A binder for this site has to cover exposed hydrophobic side chains while accommodating the acidic ones right beside them. Nonpolar groups gain from being buried, whereas carboxylates pay for any water they lose unless they find a polar partner. The site lies on a response regulator receiver domain-containing protein from the Rhizobium/Agrobacterium group, and the binder is a 70-residue minibinder.

Target sequence: MFAPILLLEDQPFIALDLEEVLDESGHPNHVTFTTCVEASEWLEVNTPSLAIVDPRLSDGMCTVVVRRLSELAVPFIVYSGEGESLRAAEPAFASGHLLGKPALPDEMIAAVTRALNPV

Starting binder: NNSSSDEEIEEMKEQLRMAIVIIRMRYGDEGDEVVELIESYLSDDEFDEEEYLRLHVIVMDAIKELAAAR

Here is the predicted structure of the unmutated complex.
């Protein structure tokens, strides 16, 4: 039940903030990747409890990653500055909870808590 | 297909602008000193990668210090 939280984020200050928010909220077990390829390779042999995904990383759109998360029935948060236009352009991300960058800590913690306790 | 140094510089500036937003959201007035430092670098007409690399280290360390003080 305490599999790591997967973070996909290539902007260093955003990644640091996410990691700090998770640590402070009692979720110290997380792993961060800056490319979609690294995350895809990790998901071949690992299953996270939740993913927080910037849909566009340095190596492109992480569509393959979120399709894999959906196959694994892993909830994910789409952490994006692009908002609704992303969902229209790429349906695979529609299964995730959209959260705009930057989120207030309380907004991020609420989204994480909801994803980890679906009811 | 050719990214210019201007485009890379703008990406660096955007990272720093996001850092300001995060610092103000998380730390309020306690972050004022580091925010003012970032703003002074962003107002520099000759901002470049060398300045970004120096500021990047300073800002990362400052955020960690702010987080540890809570």
């Amino acid at each position: 039940m305490f599999a790591p939280i997967l973070l996909l984020e290539d902007q260093p200050f955003i990644a640091l903030d996410l990691e700090e928010v998770l640590d402070e909220s009692g979720h110290p077990n997380h792993v961060t990747f800056t490319t979609c390829v690294e995350a895809s390779e990790w998901l071949e042999v690992n299953t996270p409890s939740l993913a927080i995904v910037d849909p566009r990383l340095s190596d492109g759109m992480c569509t393959v990653v979120v399709r894999r998360l959906s196959e694994l029935a892993v909830p994910f948060i789409v952490y994006s500055g692009e908002g609704e236009s992303l969902r229209a352009a790429e349906p695979a991300f529609a299964s995730g909870h959209l959260l705009g960058k930057p989120a207030l800590p309380d907004e991020m913690i609420a989204a994480v808590t909801r994803a980890l306790n679906p009811v | 297909n050719n990214s210019s140094s201007d485009e890379e510089i703008e990406e660096m500036k955007e990272q720093l602008r996001m850092a300001i937003v995060i610092i103000r959201m998380r730390y309020g007035d306690e972050g004022d000193e580091v925010v003012e430092l970032i703003e002074s670098y962003l107002s520099d007409d000759e901002f470049d990668e060398e300045e970004y690399l120096r500021l990047h280290v300073i800002v990362m360390d400052a955020i960690k210090e702010l987080a540890a003080a809570r």

Every structure and outcome here comes from computational prediction, and none has been measured in an experiment.

At the start, binder helix 1 runs across target P12, F13, I14 and the stretch from P102 to P105, and reaches the target's acidic D17 and E24. Helix 3 covers target P12, F13 and L16. Each variant is made from, and compared with, the best design so far, called the incumbent. Residues belong to the binder unless marked as the target's.

## Variant 1: L16->T and M25->L

Both mutations fall in helix 1, where L16 touches target F13 and M25 lies across target P102, A103 and L104. Predicted binding is greatly reduced, and the starting design stays. No reliable bound arrangement emerges, so there are no new contacts to inspect. Shorter, branched side chains may fit these surfaces poorly, but either mutation could be responsible.

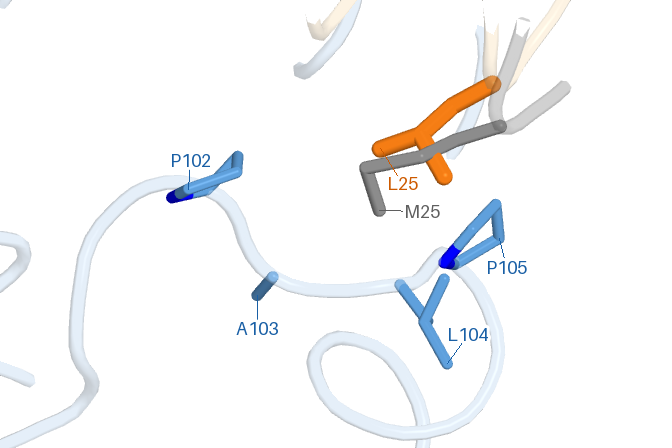
M25->L beside target P102 to P105, with the old side chain in gray, the new one in orange and target residues in blue. Each close-up shows one of several predicted models, with close polar atoms joined by dashes; the text follows the consensus of the predictions, so the two can differ.

## Variant 2: I22->F and M60->R

I22 in helix 1 meets target I14 and D17, while M60 in helix 3 rests on target F13 and L16. This pair reduces predicted binding and is dropped. F22 additionally reaches target P102, but R60 loses target F13, and K64 leaves target L16. Poorer hydrophobic coverage by helix 3 may outweigh anything the new ring adds.

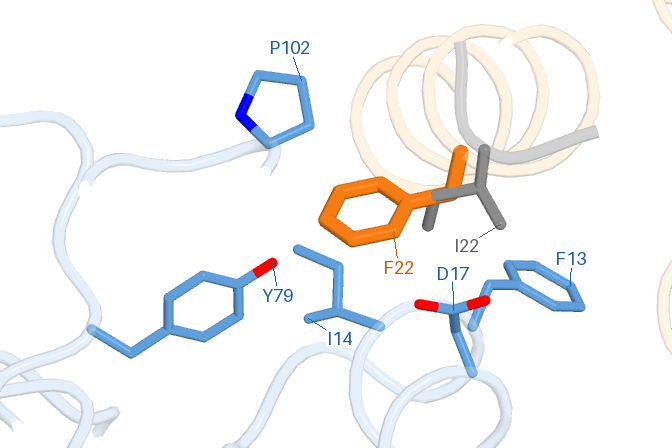
I22->F among target F13, I14, D17 and P102.

## Variant 3: R26->Y and V59->A

R26 in helix 1 forms salt bridges with target D17 and E24 and leans on target P105; V59 in helix 3 touches target F13. Predicted binding falls sharply, and the binder can no longer be placed with confidence. Tyrosine lacks arginine's charge and alanine offers less surface than valine, so both are plausible causes.

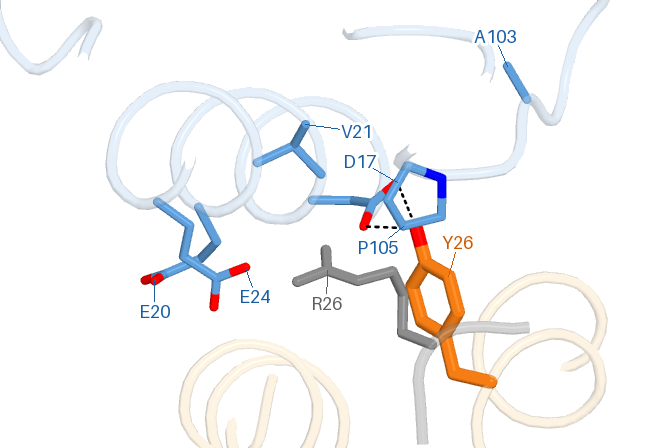
R26->Y near target D17, E20, E24 and P105.

## Variant 4: I22->V

This mutation removes one carbon from the side chain lying against target I14 and D17. Predicted binding is reduced. V22 keeps target D17 but no longer reaches target I14, and nearby M18 loses target P102. The extra length of isoleucine probably helps helix 1 sit snugly.

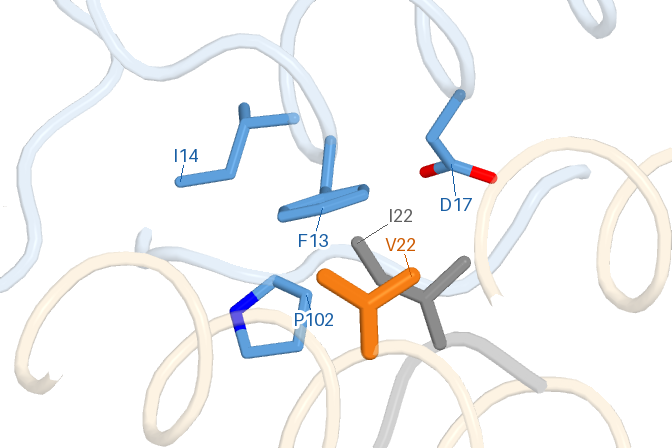
I22->V with target F13, I14, D17 and P102.

## Variant 5: A19->L and K64->R

The small A19 in helix 1 faces target F13, and K64 in helix 3 lies along target L16. The result is a large reduction in predicted binding, with no dependable model of the complex. Leucine may be too bulky so close to the target's ring, although this pair does not separate the two effects.

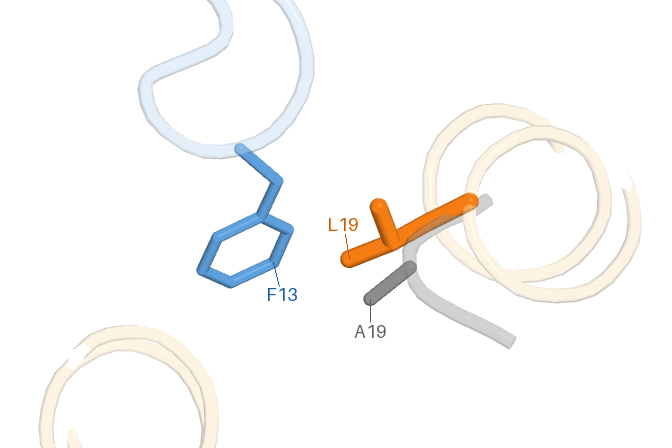
A19->L facing target F13.

## Variant 6: E11->D

E11, in helix 1, has no consistent contact with the target. Shortening it leaves predicted binding essentially unchanged, and the mutation is not kept. D11 only grazes target Q11, apparently too lightly to matter.

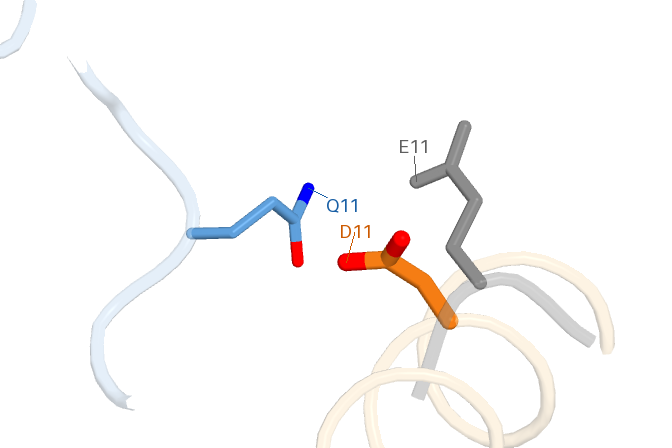
E11->D next to target Q11.

## Variant 7: S3->G

S3 sits in the N-terminal loop, clear of the interface. Predicted binding is about the same, so serine stays. Glycine finds no partner either, and its added flexibility is probably too remote to affect the site.

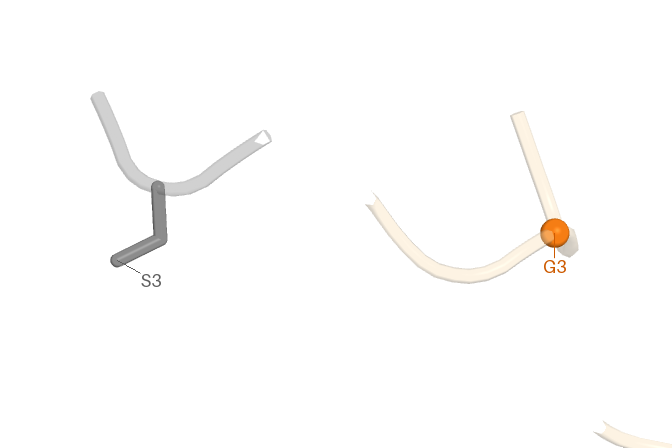
S3->G, with the old binder overlaid on the new pose and no target residue near enough to draw.

## Variant 8: I63->M

I63 in helix 3 rests against target L16. With methionine, predicted binding is improved, and this variant becomes the incumbent. M63 holds that contact and also reaches target F13. Its longer, unbranched chain seems able to span hydrophobic neighbors that isoleucine cannot cover together.

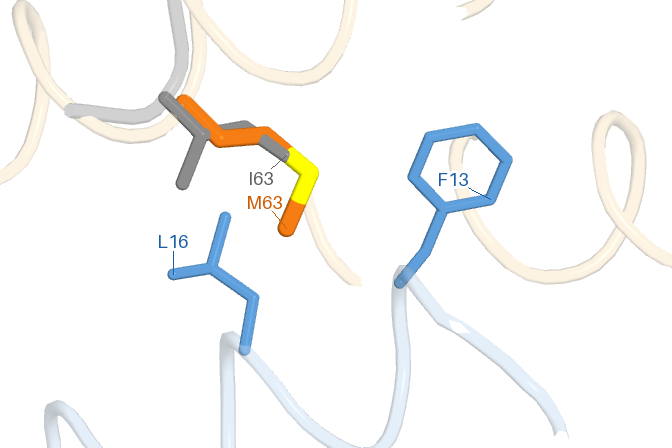
I63->M beside target F13 and L16.

## Variant 9: M63->E

Glutamate replaces the methionine that spans target F13 and L16. Predicted binding is greatly reduced. E63 still touches target L16, but loses target F13 and sits close to target E20. Lost nonpolar contact and repulsion between carboxylates probably both contribute, so similar length alone is not enough.

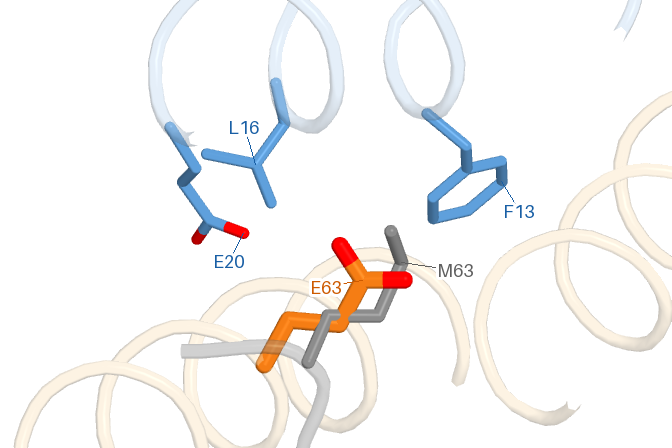
M63->E with target F13, L16 and E20.

## Variant 10: V21->R and R70->Q

V21 in helix 1 contacts target P102, while the C-terminal R70 has no lasting partner on the target. Together the mutations improve predicted binding, and both join M63 in the incumbent. R21 still contacts target P102, and Q70 stays free, so the contacts do not explain the gain. Moving positive charge nearer an acidic target might help, but neither mutation is tested alone.

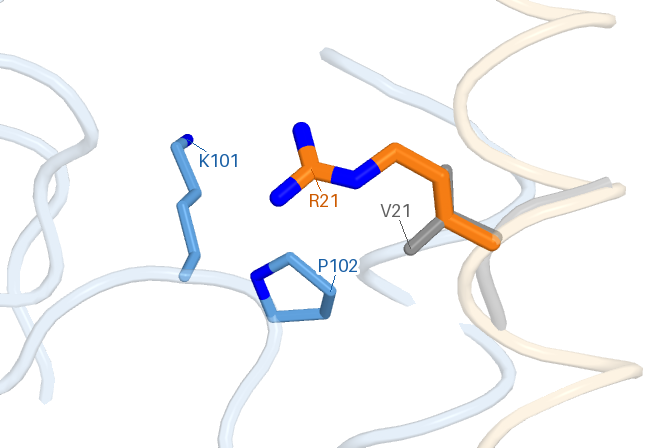
V21->R near target K101 and P102.

## Variant 11: M63->I

M63, touching target F13 and L16, reverts to the starting residue. Predicted binding is reduced, and methionine stays. I63 reaches only target L16, which supports the idea that covering target F13 accounts for methionine's advantage.

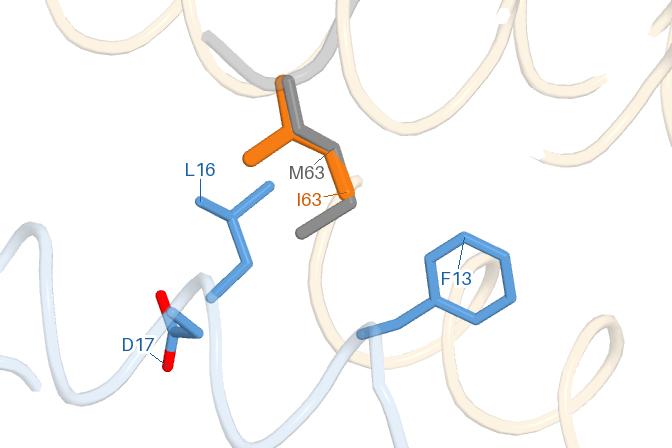
M63->I with target F13, L16 and D17.

## Variant 12: M60->L and A67->N

In helix 3, M60 covers target F13 and L16, and A67 touches target E20. Predicted binding improves, and both mutations are carried forward. L60 keeps its partners and adds target P12, which H56 gives up. N67 remains against target E20 and forms a hydrogen bond with target E24. The gain could come from leucine's fit, from pairing a neutral amide with a carboxylate, or from both.

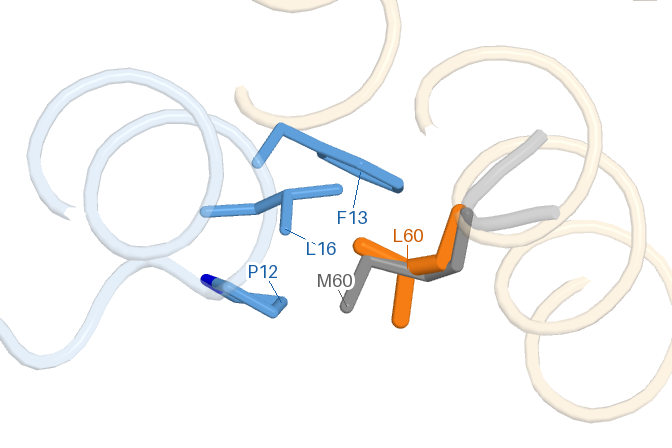
M60->L beside target P12, F13 and L16.

## Variant 13: K13->R and H56->K

K13 in helix 1 makes no persistent target contact, whereas H56 in helix 3 touches target F13. Predicted binding is effectively unchanged, and the incumbent stands. R13 stays unengaged, while K56 meets both target P12 and F13. An added contact evidently need not bring a benefit.

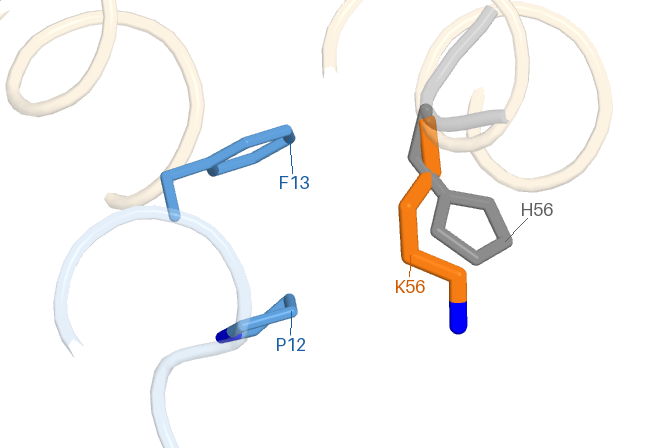
H56->K next to target P12 and F13.

## Variant 14: Y52->F and H56->F

Y52 in helix 3 just brushes target P12 and F13, and H56 lies against the latter. The two phenylalanines reduce predicted binding. F52 has no stable contact, and F56 touches target P12 and F13 while L60 loses target P12. A larger rigid ring at position 56 may disturb its neighbor's fit, although the lost tyrosine hydroxyl could also matter.

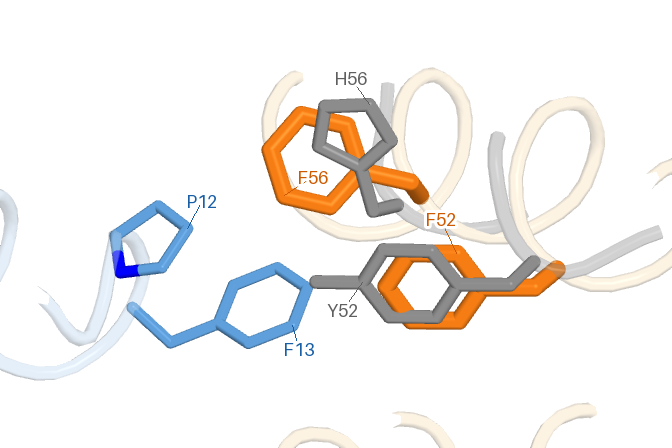
H56->F and Y52->F near target P12 and F13.

## Variant 15: Y52->F and K64->R

The mutation of Y52, at the fringe of target P12 and F13, now accompanies that of K64, which rests on target L16. There is no appreciable change in predicted binding, and neither is adopted. F52 again lacks a stable contact, and R64 keeps target L16. Unless their effects cancel, both are tolerated, which points tentatively to H56->F in variant 14 and A19->L in variant 5 as the harmful mutations.

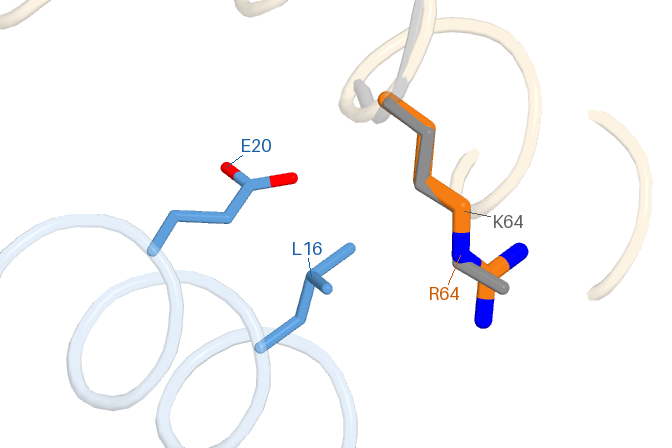
K64->R with target L16 and E20.

## Variant 16: R26->Q

Glutamine replaces the arginine that pairs with target D17 and E24 and touches target P105. Predicted binding is greatly reduced. Q26 retains target P105 and hydrogen-bonds to target D17, but the salt bridges are gone. This single mutation suggests that arginine's charge and reach are important, consistent with the result for tyrosine in variant 3.

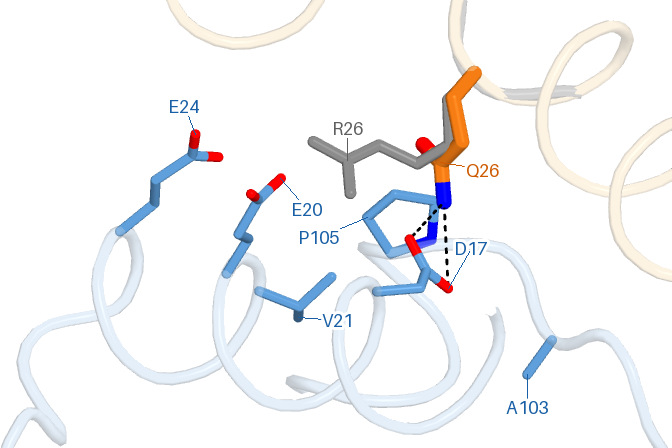
R26->Q near target D17, E20, E24 and P105.

## What this target wants

The best design is variant 12, whose predicted binding is greatly improved over the start. It carries V21->R, M60->L, I63->M, A67->N and R70->Q.

Final binder: NNSSSDEEIEEMKEQLRMAIRIIRMRYGDEGDEVVELIESYLSDDEFDEEEYLRLHVIVLDAMKELNAAQ

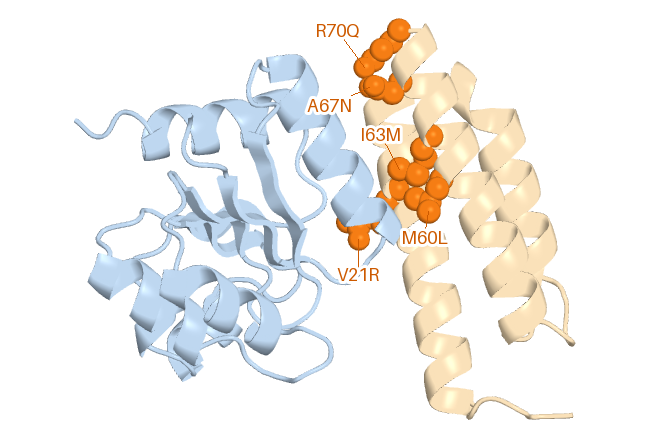
The final complex, with the target in pale blue, the binder in pale orange and side chains that differ from the start as orange spheres.

The predictions favor a close, largely nonpolar enclosure for target F13, built from L16, A19 and I22 in helix 1 and V59, L60 and M63 in helix 3. Single mutations give the clearest support to isoleucine over valine at position 22 and to a long, flexible hydrophobic chain at 63. M18, I22 and M25 extend the cover over target I14 and the target's P102 loop.

On the acidic side, they favor arginine at 26, bridging target D17 and E24. R21 with Q70, and L60 with the hydrogen-bonding N67, are supported only as pairs. The substitutions tried at 3, 11 and 13 appear to matter little.

The predictions argue against neutralizing position 26, shortening 22, or placing an acid at 63 beside target E20. Less certainly, because the mutations come in pairs, they also disfavor extra bulk at 19, arginine at 60 and phenylalanine at 56.